Designing a small helical binder for a TOBE domain

A protein surface that mixes greasy side chains with charges, amides and exposed backbone poses two problems at once. A binder has to cover the nonpolar parts, and it has to repay the polar groups for any water it displaces. The site considered here, on a TOBE domain-containing protein from Arenibacter, was a surface of this kind, built mostly from strands and loops.

The target sequence: MNSFKGHILEVETVGNLSLVRVALGKNTQWVSVVLDTPQTAPYLVPREDIRVLFKETEVILNLQDPNLLSVDNYLKGTVKEVEAGEILSRLVLDTEIGELVAVVGSKSLKRLGLDRNMSVLAMVKMNELILAP

The starting binder, a helical miniprotein of 72 residues: SLEKTLRHRMNRLKQLMQGPEKLTTMELFLARLSINNLIDTANDYDDMDELKRELQETKKAVEAAWEKRQRQ

Predicted starting complex, target first:
């Protein structure tokens, strides 16, 4: 489980659904969707310190322009470690917010030529995040 | 704590499932994604056994509400 500290920038609520914008670093803002509201979850307010959690298997690694994908959360990283398996491979990225772990298909690793010292984008869909105060 | 947060979100889902007809189809769909994400998150830890059991019961309620919506 990846886990990073940040703080809430803004909350947009429609019905029982909130879109939460989070600052994770100097240059990183992510969005999370949550089936909750500021009225039922009082920590959903600007300036609230929170943690952002997501599974290593929900990280997409992208070598190209993120603006061509329907994913709102991306973070630049440099590949630090690669543990290649037969089916799944584990990568550790250095990012501005710390070490980020991705688990990807080993065939995708090989096809993309992912190796140490490469610049990549880590991408995560807004529905795969957990916010914890 | 994380466990407190997961329990709060589970309890919110349980509350919403008391009147699922008041939810939009998108909100009900997201309830299904949310309960699975809570289960997966809790399963990453060794010390949340009671919460894990309660999450499974909550999932049954969410899935029942979804099935009812699909038959309408």
């Amino acid at each position: 489980m990846n886990s990073f500290k940040g703080h809430i920038l803004e909350v947009e609520t429609v019905g029982n659904l909130s879109l939460v914008r989070v600052a994770l670093g100097k240059n990183t803002q992510w969005v999370s969707v949550v089936l909750d509201t500021p009225q039922t979850a009082p920590y959903l307010v600007p300036r609230e310190d929170i943690r952002v959690l997501f599974k290593e298997t929900e990280v997409i690694l992208n070598l190209q322009d993120p603006n061509l994908l329907s994913v709102d959360n991306y973070l630049k990283g440099t590949v630090k470690e690669v543990e290649a398996g037969e089916i799944l491979s584990r990568l550790v990225l250095d990012t501005e917010i710390g070490e980020l772990v991705a688990v990807v298909g080993s065939k995708s690793l090989k096809r993309l030529g992912l190796d140490r010292n490469m610049s990549v984008l880590a991408m995560v869909k807004m529905n795969e995040l957990i916010l914890a105060p | 704590s994380l466990e407190k947060t997961l329990r709060h979100r589970m309890n919110r889902l349980k509350q919403l499932m008391q009147g699922p007809e008041k939810l939009t189809t998108m909100e009900l769909f997201l309830a299904r994604l949310s309960i699975n994400n809570l289960i997966d998150t809790a399963n990453d830890y060794d010390d949340m056994d009671e919460l894990k059991r309660e999450l499974q019961e909550t999932k049954k309620a969410v899935e029942a509400a979804w099935e009812k919506r699909q038959r309408q």

All structures and changes in binding came from computer prediction, and none was measured in the laboratory. The binder met the target with its first two helices. Each variant was made from the parent sequence, meaning the best design up to that point, and was compared with it. Mutations were always in the binder, and the contact partners named for them belong to the target.

The first variant changed leucine 16 to aspartate and glutamate 27 to lysine. Leu16 had rested against the target's Leu35, while Glu27 had hydrogen bonded to the side chain and backbone of Asn16. The result was a large predicted loss, and the model could not place the binder reliably. Putting a charge beside a leucine and replacing a hydrogen bond acceptor with a donor were both plausible causes.

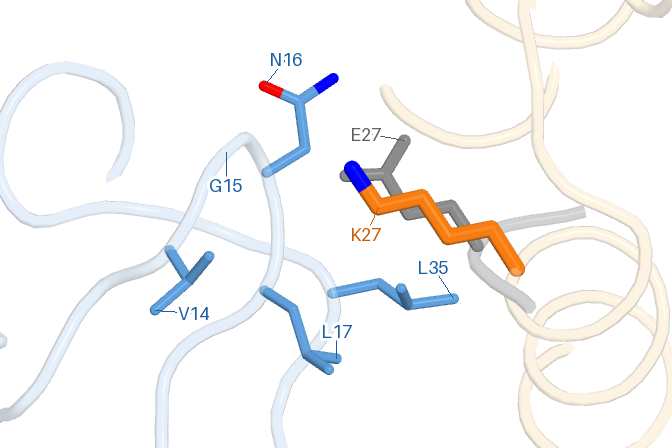
Glutamate 27 to lysine near the target's Asn16 and Leu35, with the old side chain gray, the new one orange and target residues blue. In every panel, a dashed line is a polar contact in that particular model; the discussion ignores those that don't recur across predictions.

Next, leucine 2 to tryptophan was combined with histidine 8 to valine. Leu2 had touched the target's Leu53, and His8 had hydrogen bonded to Asp36 and the backbone of Thr40. This variant underperformed in silico. Trp2 kept Leu53 and reached Ser3, but Val8 had no lasting partner, and several other binder residues lost nonpolar contacts. The bulky indole may have shifted the helix, or valine may have been too short and nonpolar for its surroundings.

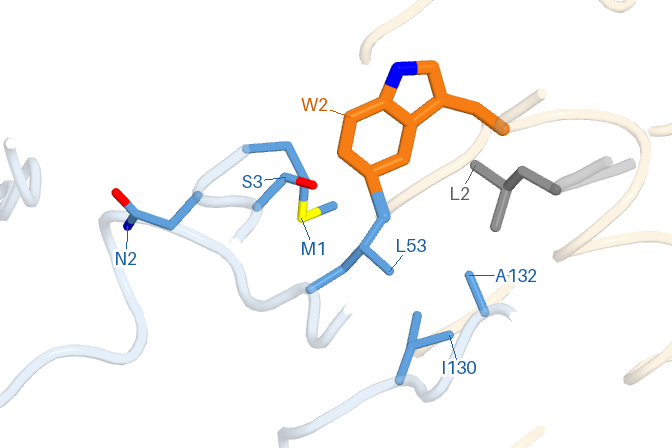
Leucine 2 to tryptophan near the target's Ser3 and Leu53.

Arginine 12 to tyrosine and glutamate 27 to tyrosine altered two residues that both bonded to the target's Asn16; Arg12 also formed a salt bridge with Asp36. The pair came out behind in the prediction. Tyr12 kept a bond to Asn16 but could offer Asp36 no charge, and Tyr27 bonded to the backbone of Val14 instead of Asn16. The rings apparently did not make up for the polar pairings they replaced.

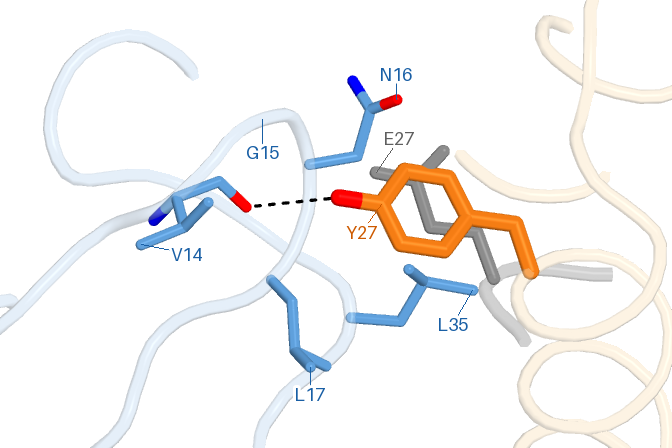
Glutamate 27 to tyrosine beside the target's Val14 and Asn16.

Leucine 23 to isoleucine was tested with asparagine 37 to aspartate. Leu23 had only grazed the target's Asn16, and Asn37 had lain against Ile130. The prediction was a loss. Ile23 remained marginal, whereas Asp37 brought a negative charge close to Glu128, so repulsion was the likelier explanation.

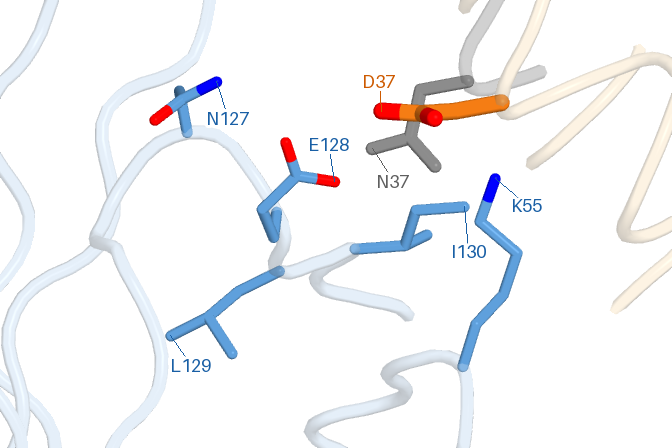
Asparagine 37 to aspartate near the target's Glu128 and Ile130.

Histidine 8 to arginine, made alone, replaced the ring that contacted the target's Asp36, Thr40 and Ala41. It was predicted to be tolerated, with no clear change. Arg8 merely brushed Tyr43 and Pro133, and the salt bridge to Lys55 passed from the binder's Asp40 to its Asp44. The histidine's hydrogen bonds therefore seemed dispensable, but the parent sequence was kept.

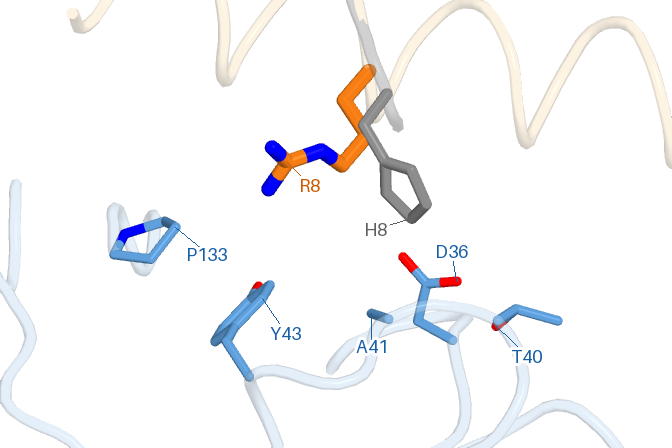
Histidine 8 to arginine among the target's Asp36, Tyr43 and Pro133.

Alanine 31 to leucine and threonine 41 to methionine enlarged two side chains of the second helix. Ala31 had been just within reach of the target's Leu35, and Thr41 had touched Met1. The variant underperformed badly in silico. Leu31 did meet Leu35, and Met41 spread across Met1, Leu53 and Ile130, but the binder's Leu2 lost Leu53 and its Asp40 lost the salt bridge to Lys55. The added bulk may have displaced the binder from its original seating.

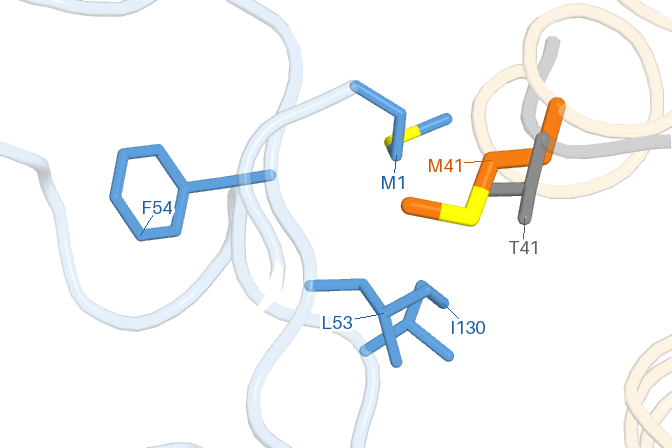
Threonine 41 to methionine beside the target's Met1, Leu53 and Ile130.

Leucine 16 to glutamate came with leucine 33 to valine. Leu16 had covered the target's Leu35, while Leu33 scarcely reached Asn127. Together they were predicted to be damaging. Val33 stayed peripheral, Glu16 made no stable contact, and the binder's Arg12 lost its bond to the target's Asn16. A carboxylate was probably a poor replacement for a leucine resting on another leucine.

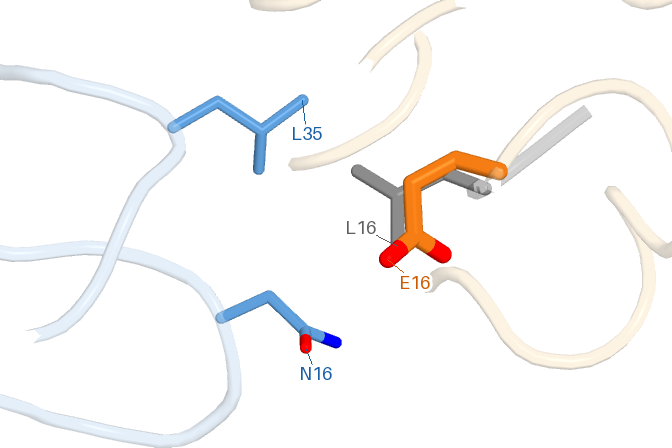
Leucine 16 to glutamate near the target's Asn16 and Leu35.

Leucine 23 to phenylalanine and glutamate 27 to serine changed both a slight contact with the target's Asn16 and the hydrogen bonds to it. This combination fell behind the parent sequence in the prediction. Phe23 found no partner, and Ser27 only skimmed Leu35. Serine can form hydrogen bonds, but it was presumably too short to reach Asn16.

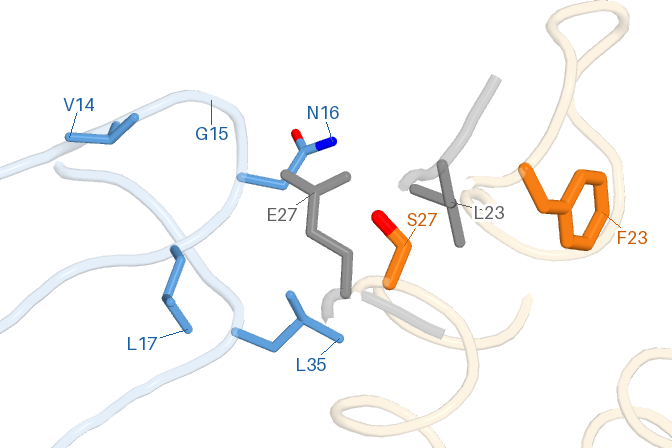
Glutamate 27 to serine and leucine 23 to phenylalanine near the target's Asn16 and Leu35.

Leucine 16 to phenylalanine and alanine 31 to lysine involved two neighbors of the target's Leu35, the first in firm contact and the second hardly so. A large predicted loss followed, with no trustworthy arrangement of the complex to inspect. Crowding around Leu35 was a possible cause, since both new side chains were larger.

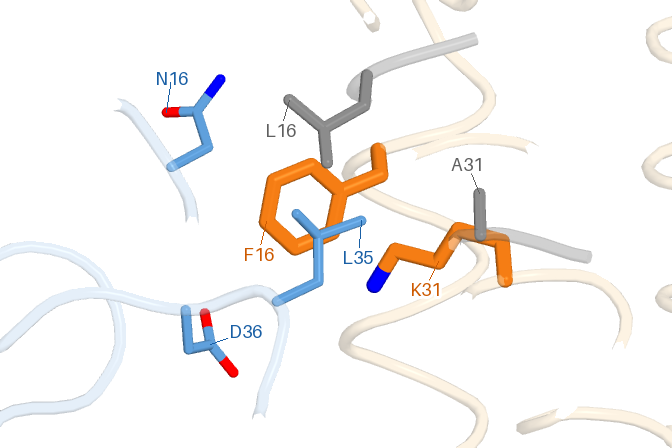
Leucine 16 to phenylalanine and alanine 31 to lysine around the target's Leu35.

Tyrosine 45 to tryptophan changed a loop residue that lay at the fringe of the target's Leu53. The prediction was essentially unchanged, and the mutation was not retained. Trp45 formed no persistent contact, suggesting that this position lay outside the working interface.

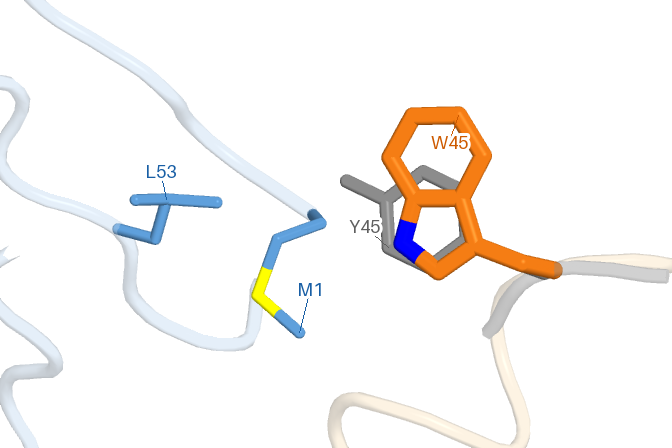
Tyrosine 45 to tryptophan near the target's Met1 and Leu53.

Histidine 8 to arginine then returned, accompanied by leucine 33 to glutamine. His8 had bonded to the target's Asp36 and Thr40, and Leu33 had made only glancing contact with Asn127. This variant outperformed the parent sequence in silico and replaced it. Arg8 had no regular partner, but Gln33 hydrogen bonded to Glu128 and the backbone of Asn127. Because Arg8 alone had been neutral, the gain pointed to glutamine, whose amide could satisfy polar groups that leucine could not.

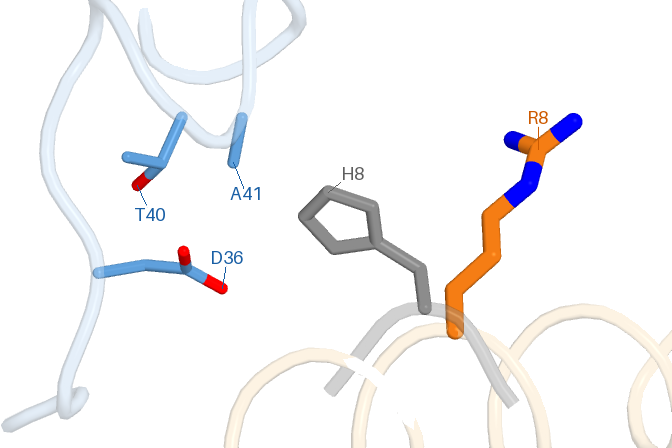
Histidine 8 to arginine near the target's Asp36, Thr40 and Ala41.

On this new background, leucine 2 to isoleucine was joined by leucine 30 to phenylalanine. The leucines had touched the target's Leu53 and Leu17, respectively. The predictions showed no real difference, and neither mutation was kept. Ile2 held Leu53, while Phe30 extended over Leu17, Val33, Val34, Leu35 and Asn127. The patch evidently had room for a ring, although the contacts did not explain why wider coverage brought no gain.

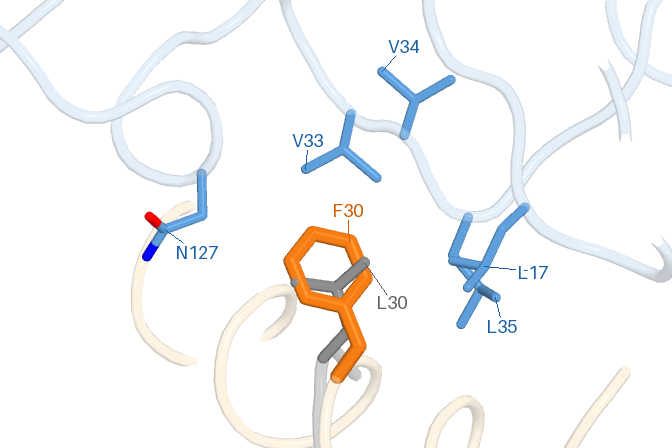
Leucine 30 to phenylalanine against the target's Leu17, Val33 and Leu35.

Threonine 5 to lysine and glutamate 27 to arginine introduced two positive charges. Thr5 had sat against the target's Ala132, and Glu27 had bonded to Asn16 while touching Leu17 and Leu35. The pair was predicted to be severely damaging, and no dependable binding mode emerged. Arginine, like lysine, cannot accept hydrogen bonds as glutamate does, though a long charged chain at position 5 may also have interfered.

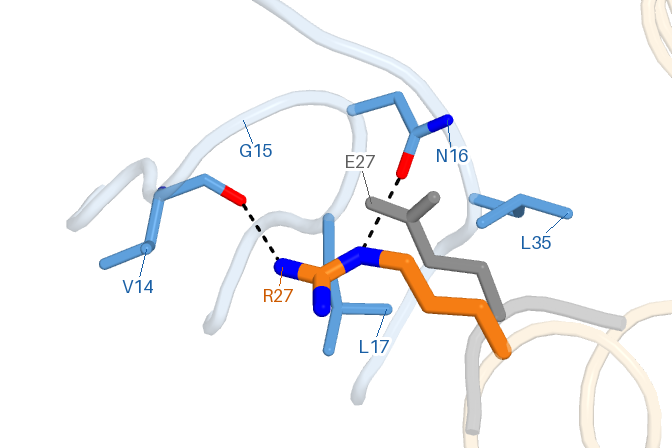
Glutamate 27 to arginine near the target's Asn16, Leu17 and Leu35.

Glutamate 27 to glutamine removed the charge from the residue bonded to the target's Asn16, and tyrosine 45 to alanine trimmed a residue with only a faint contact to Met1. The variant came out far behind in the prediction. Gln27 still touched Leu35 but no longer bonded to Asn16, and Ala45 had no stable partner. The carboxylate itself seemed to matter, although losing the tyrosine could also have disturbed the binder.

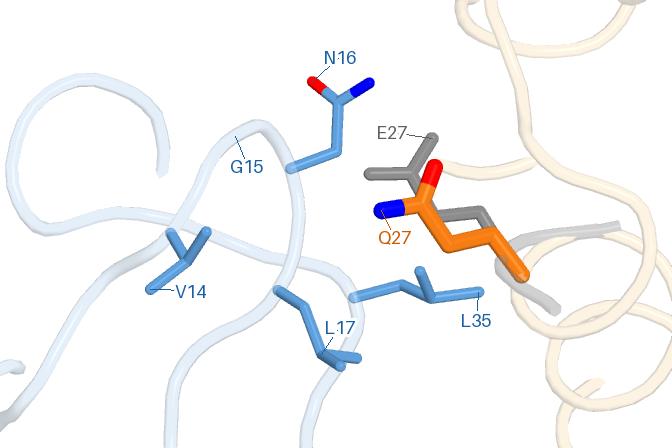
Glutamate 27 to glutamine beside the target's Asn16 and Leu35.

Leucine 30 to isoleucine and aspartate 40 to glutamate were conservative changes at residues touching the target's Leu17 and Lys55, respectively. They were predicted to be tolerated, and the parent sequence stood. Ile30 preserved the contact with Leu17. Glu40 approached the like-charged Glu58 and the binder's Gln33 lost its bond to the backbone of Asn127, yet neither shift carried an evident net cost.

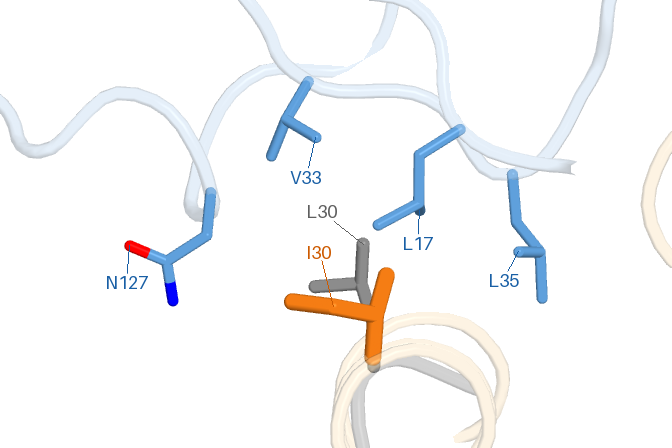
Leucine 30 to isoleucine near the target's Leu17, Val33 and Leu35.

Arginine 9 to isoleucine was paired with glutamine 33 to arginine. Arg9 had formed a salt bridge with the target's Asp36 and hydrogen bonds to Tyr43 and the backbone of Leu131; Gln33 had bonded to Asn127 and Glu128. The result was a predicted gain, and this variant became the parent sequence. Ile9 only grazed Ile130 and Leu131, and Arg33 had no settled contact. However, the binder's Arg8 now took over Asp36 and Tyr43. Removing the adjacent arginine had probably freed it to occupy that site.

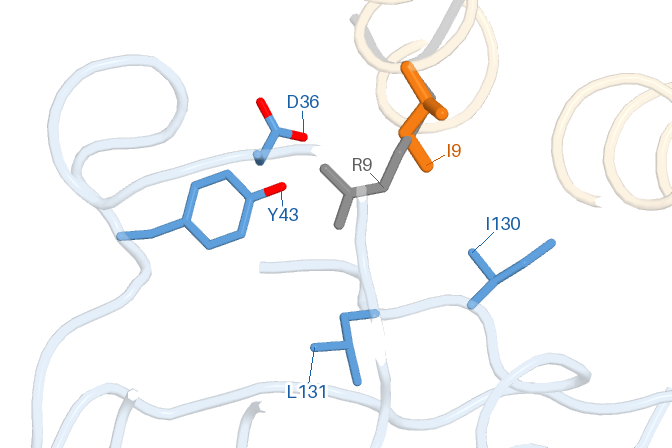
Arginine 9 to isoleucine among the target's Asp36, Tyr43, Ile130 and Leu131.

Alanine 64 to glutamate changed a residue of the third helix that had no regular contact with the target. It left the prediction about level and was not carried forward. Glu64 also stayed clear of the target, which presumably explained its lack of effect.

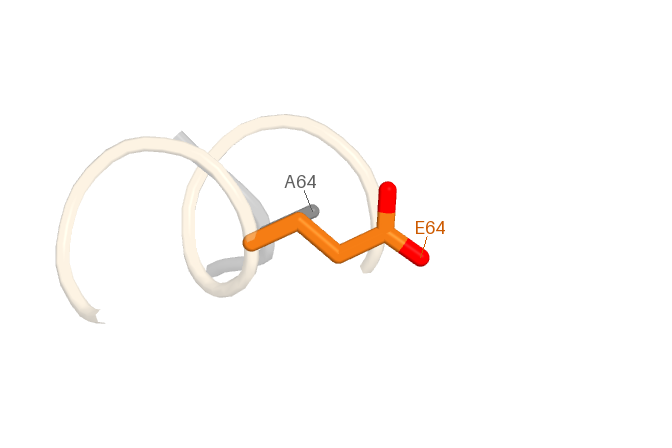
Alanine 64 to glutamate, with no target residue close enough to be drawn.

Arginine 12 to serine was combined with leucine 30 to arginine. Arg12 had linked the target's Asn16, Leu35, Asp36 and Thr40, while Leu30 now lay against Val33 and Leu35. The predicted loss was large. Ser12 retained only a hydrogen bond to Asp36, and Arg30 touched Leu17 and bonded to the backbone of Val33. Either the lost salt bridge or a charge on the nonpolar patch could have been responsible.

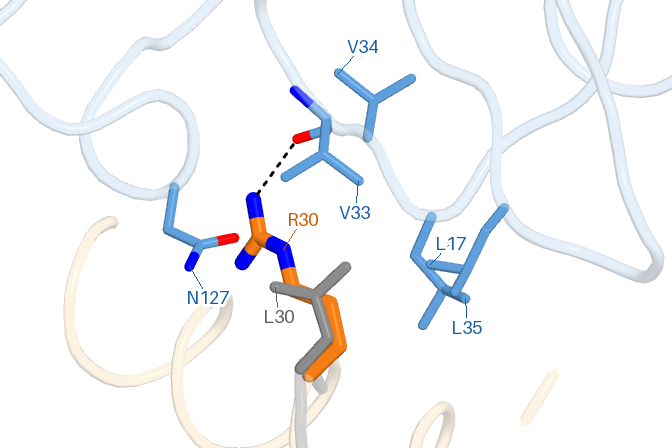
Leucine 30 to arginine near the target's Leu17, Val33 and Leu35.

Arginine 33 to glutamine, made alone, reverted a residue that had found no lasting partner. It was predicted to be advantageous and was adopted. Gln33 regained its bonds to the target's Glu128 and the backbone of Asn127, and the binder's Arg8 added one to the backbone of Leu131. A neutral amide apparently fitted here better than arginine, despite the nearby negative charge. The comparison also implied that the earlier paired gain had come from Ile9, in spite of Arg33.

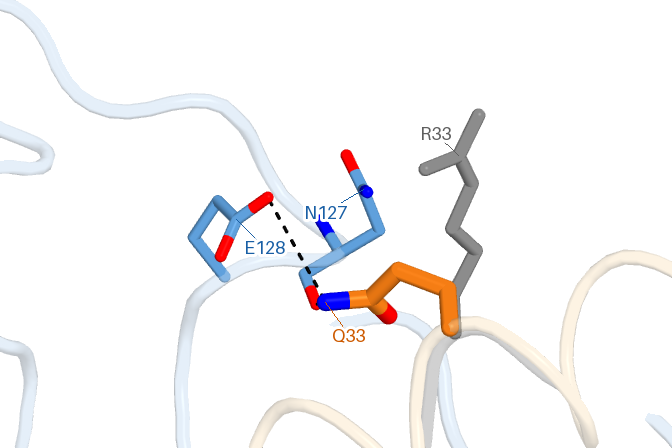
Arginine 33 to glutamine beside the target's Asn127 and Glu128.

That variant was the best design overall: SLEKTLRRIMNRLKQLMQGPEKLTTMELFLARQSINNLIDTANDYDDMDELKRELQETKKAVEAAWEKRQRQ

It carried histidine 8 to arginine, arginine 9 to isoleucine and leucine 33 to glutamine. It far outperformed the starting binder in silico, and its interface was modelled with confidence.

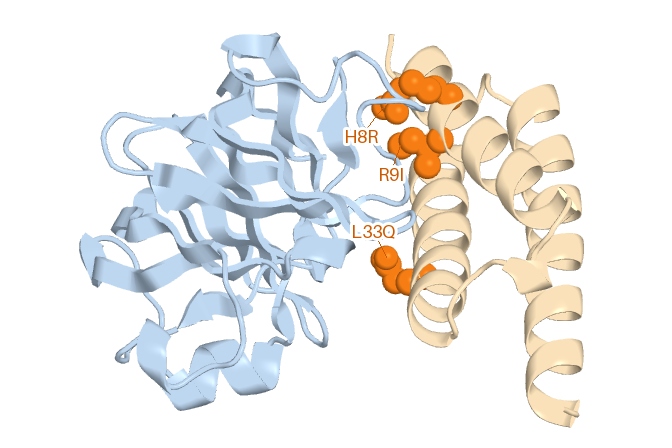
The final complex, with the target pale blue, the binder pale orange and the side chains that differ from the start shown as orange spheres.

The predictions favored a binder that surrounded a small nonpolar patch with well-matched polar groups. Binder position 8 suited an arginine reaching the target's Asp36, Tyr43 and Leu131 backbone, with isoleucine preferred to a second arginine at position 9. Position 33 suited glutamine, bonded to Asn127 and Glu128. Around the target's Asn16 and Asp36, the predictions favored keeping Arg12 and Glu27; every variant that replaced either did worse, though always with a second mutation present. The patch of Leu17, Val33 and Leu35 was well served by leucine at binder position 16 and by leucine, isoleucine or phenylalanine at 30. At the other end, the binder's Asp40 and Asp44 met Lys55, and its Thr41 met Met1 and Ile130.

The features to avoid, all inferred from paired mutations, were charges at binder positions 16 and 30, an acid at 37 near the target's Glu128, and extra bulk at 16, 31 or 41. Wider contact alone did not ensure a predicted gain; the improvements came when polar side chains reached partners that matched them.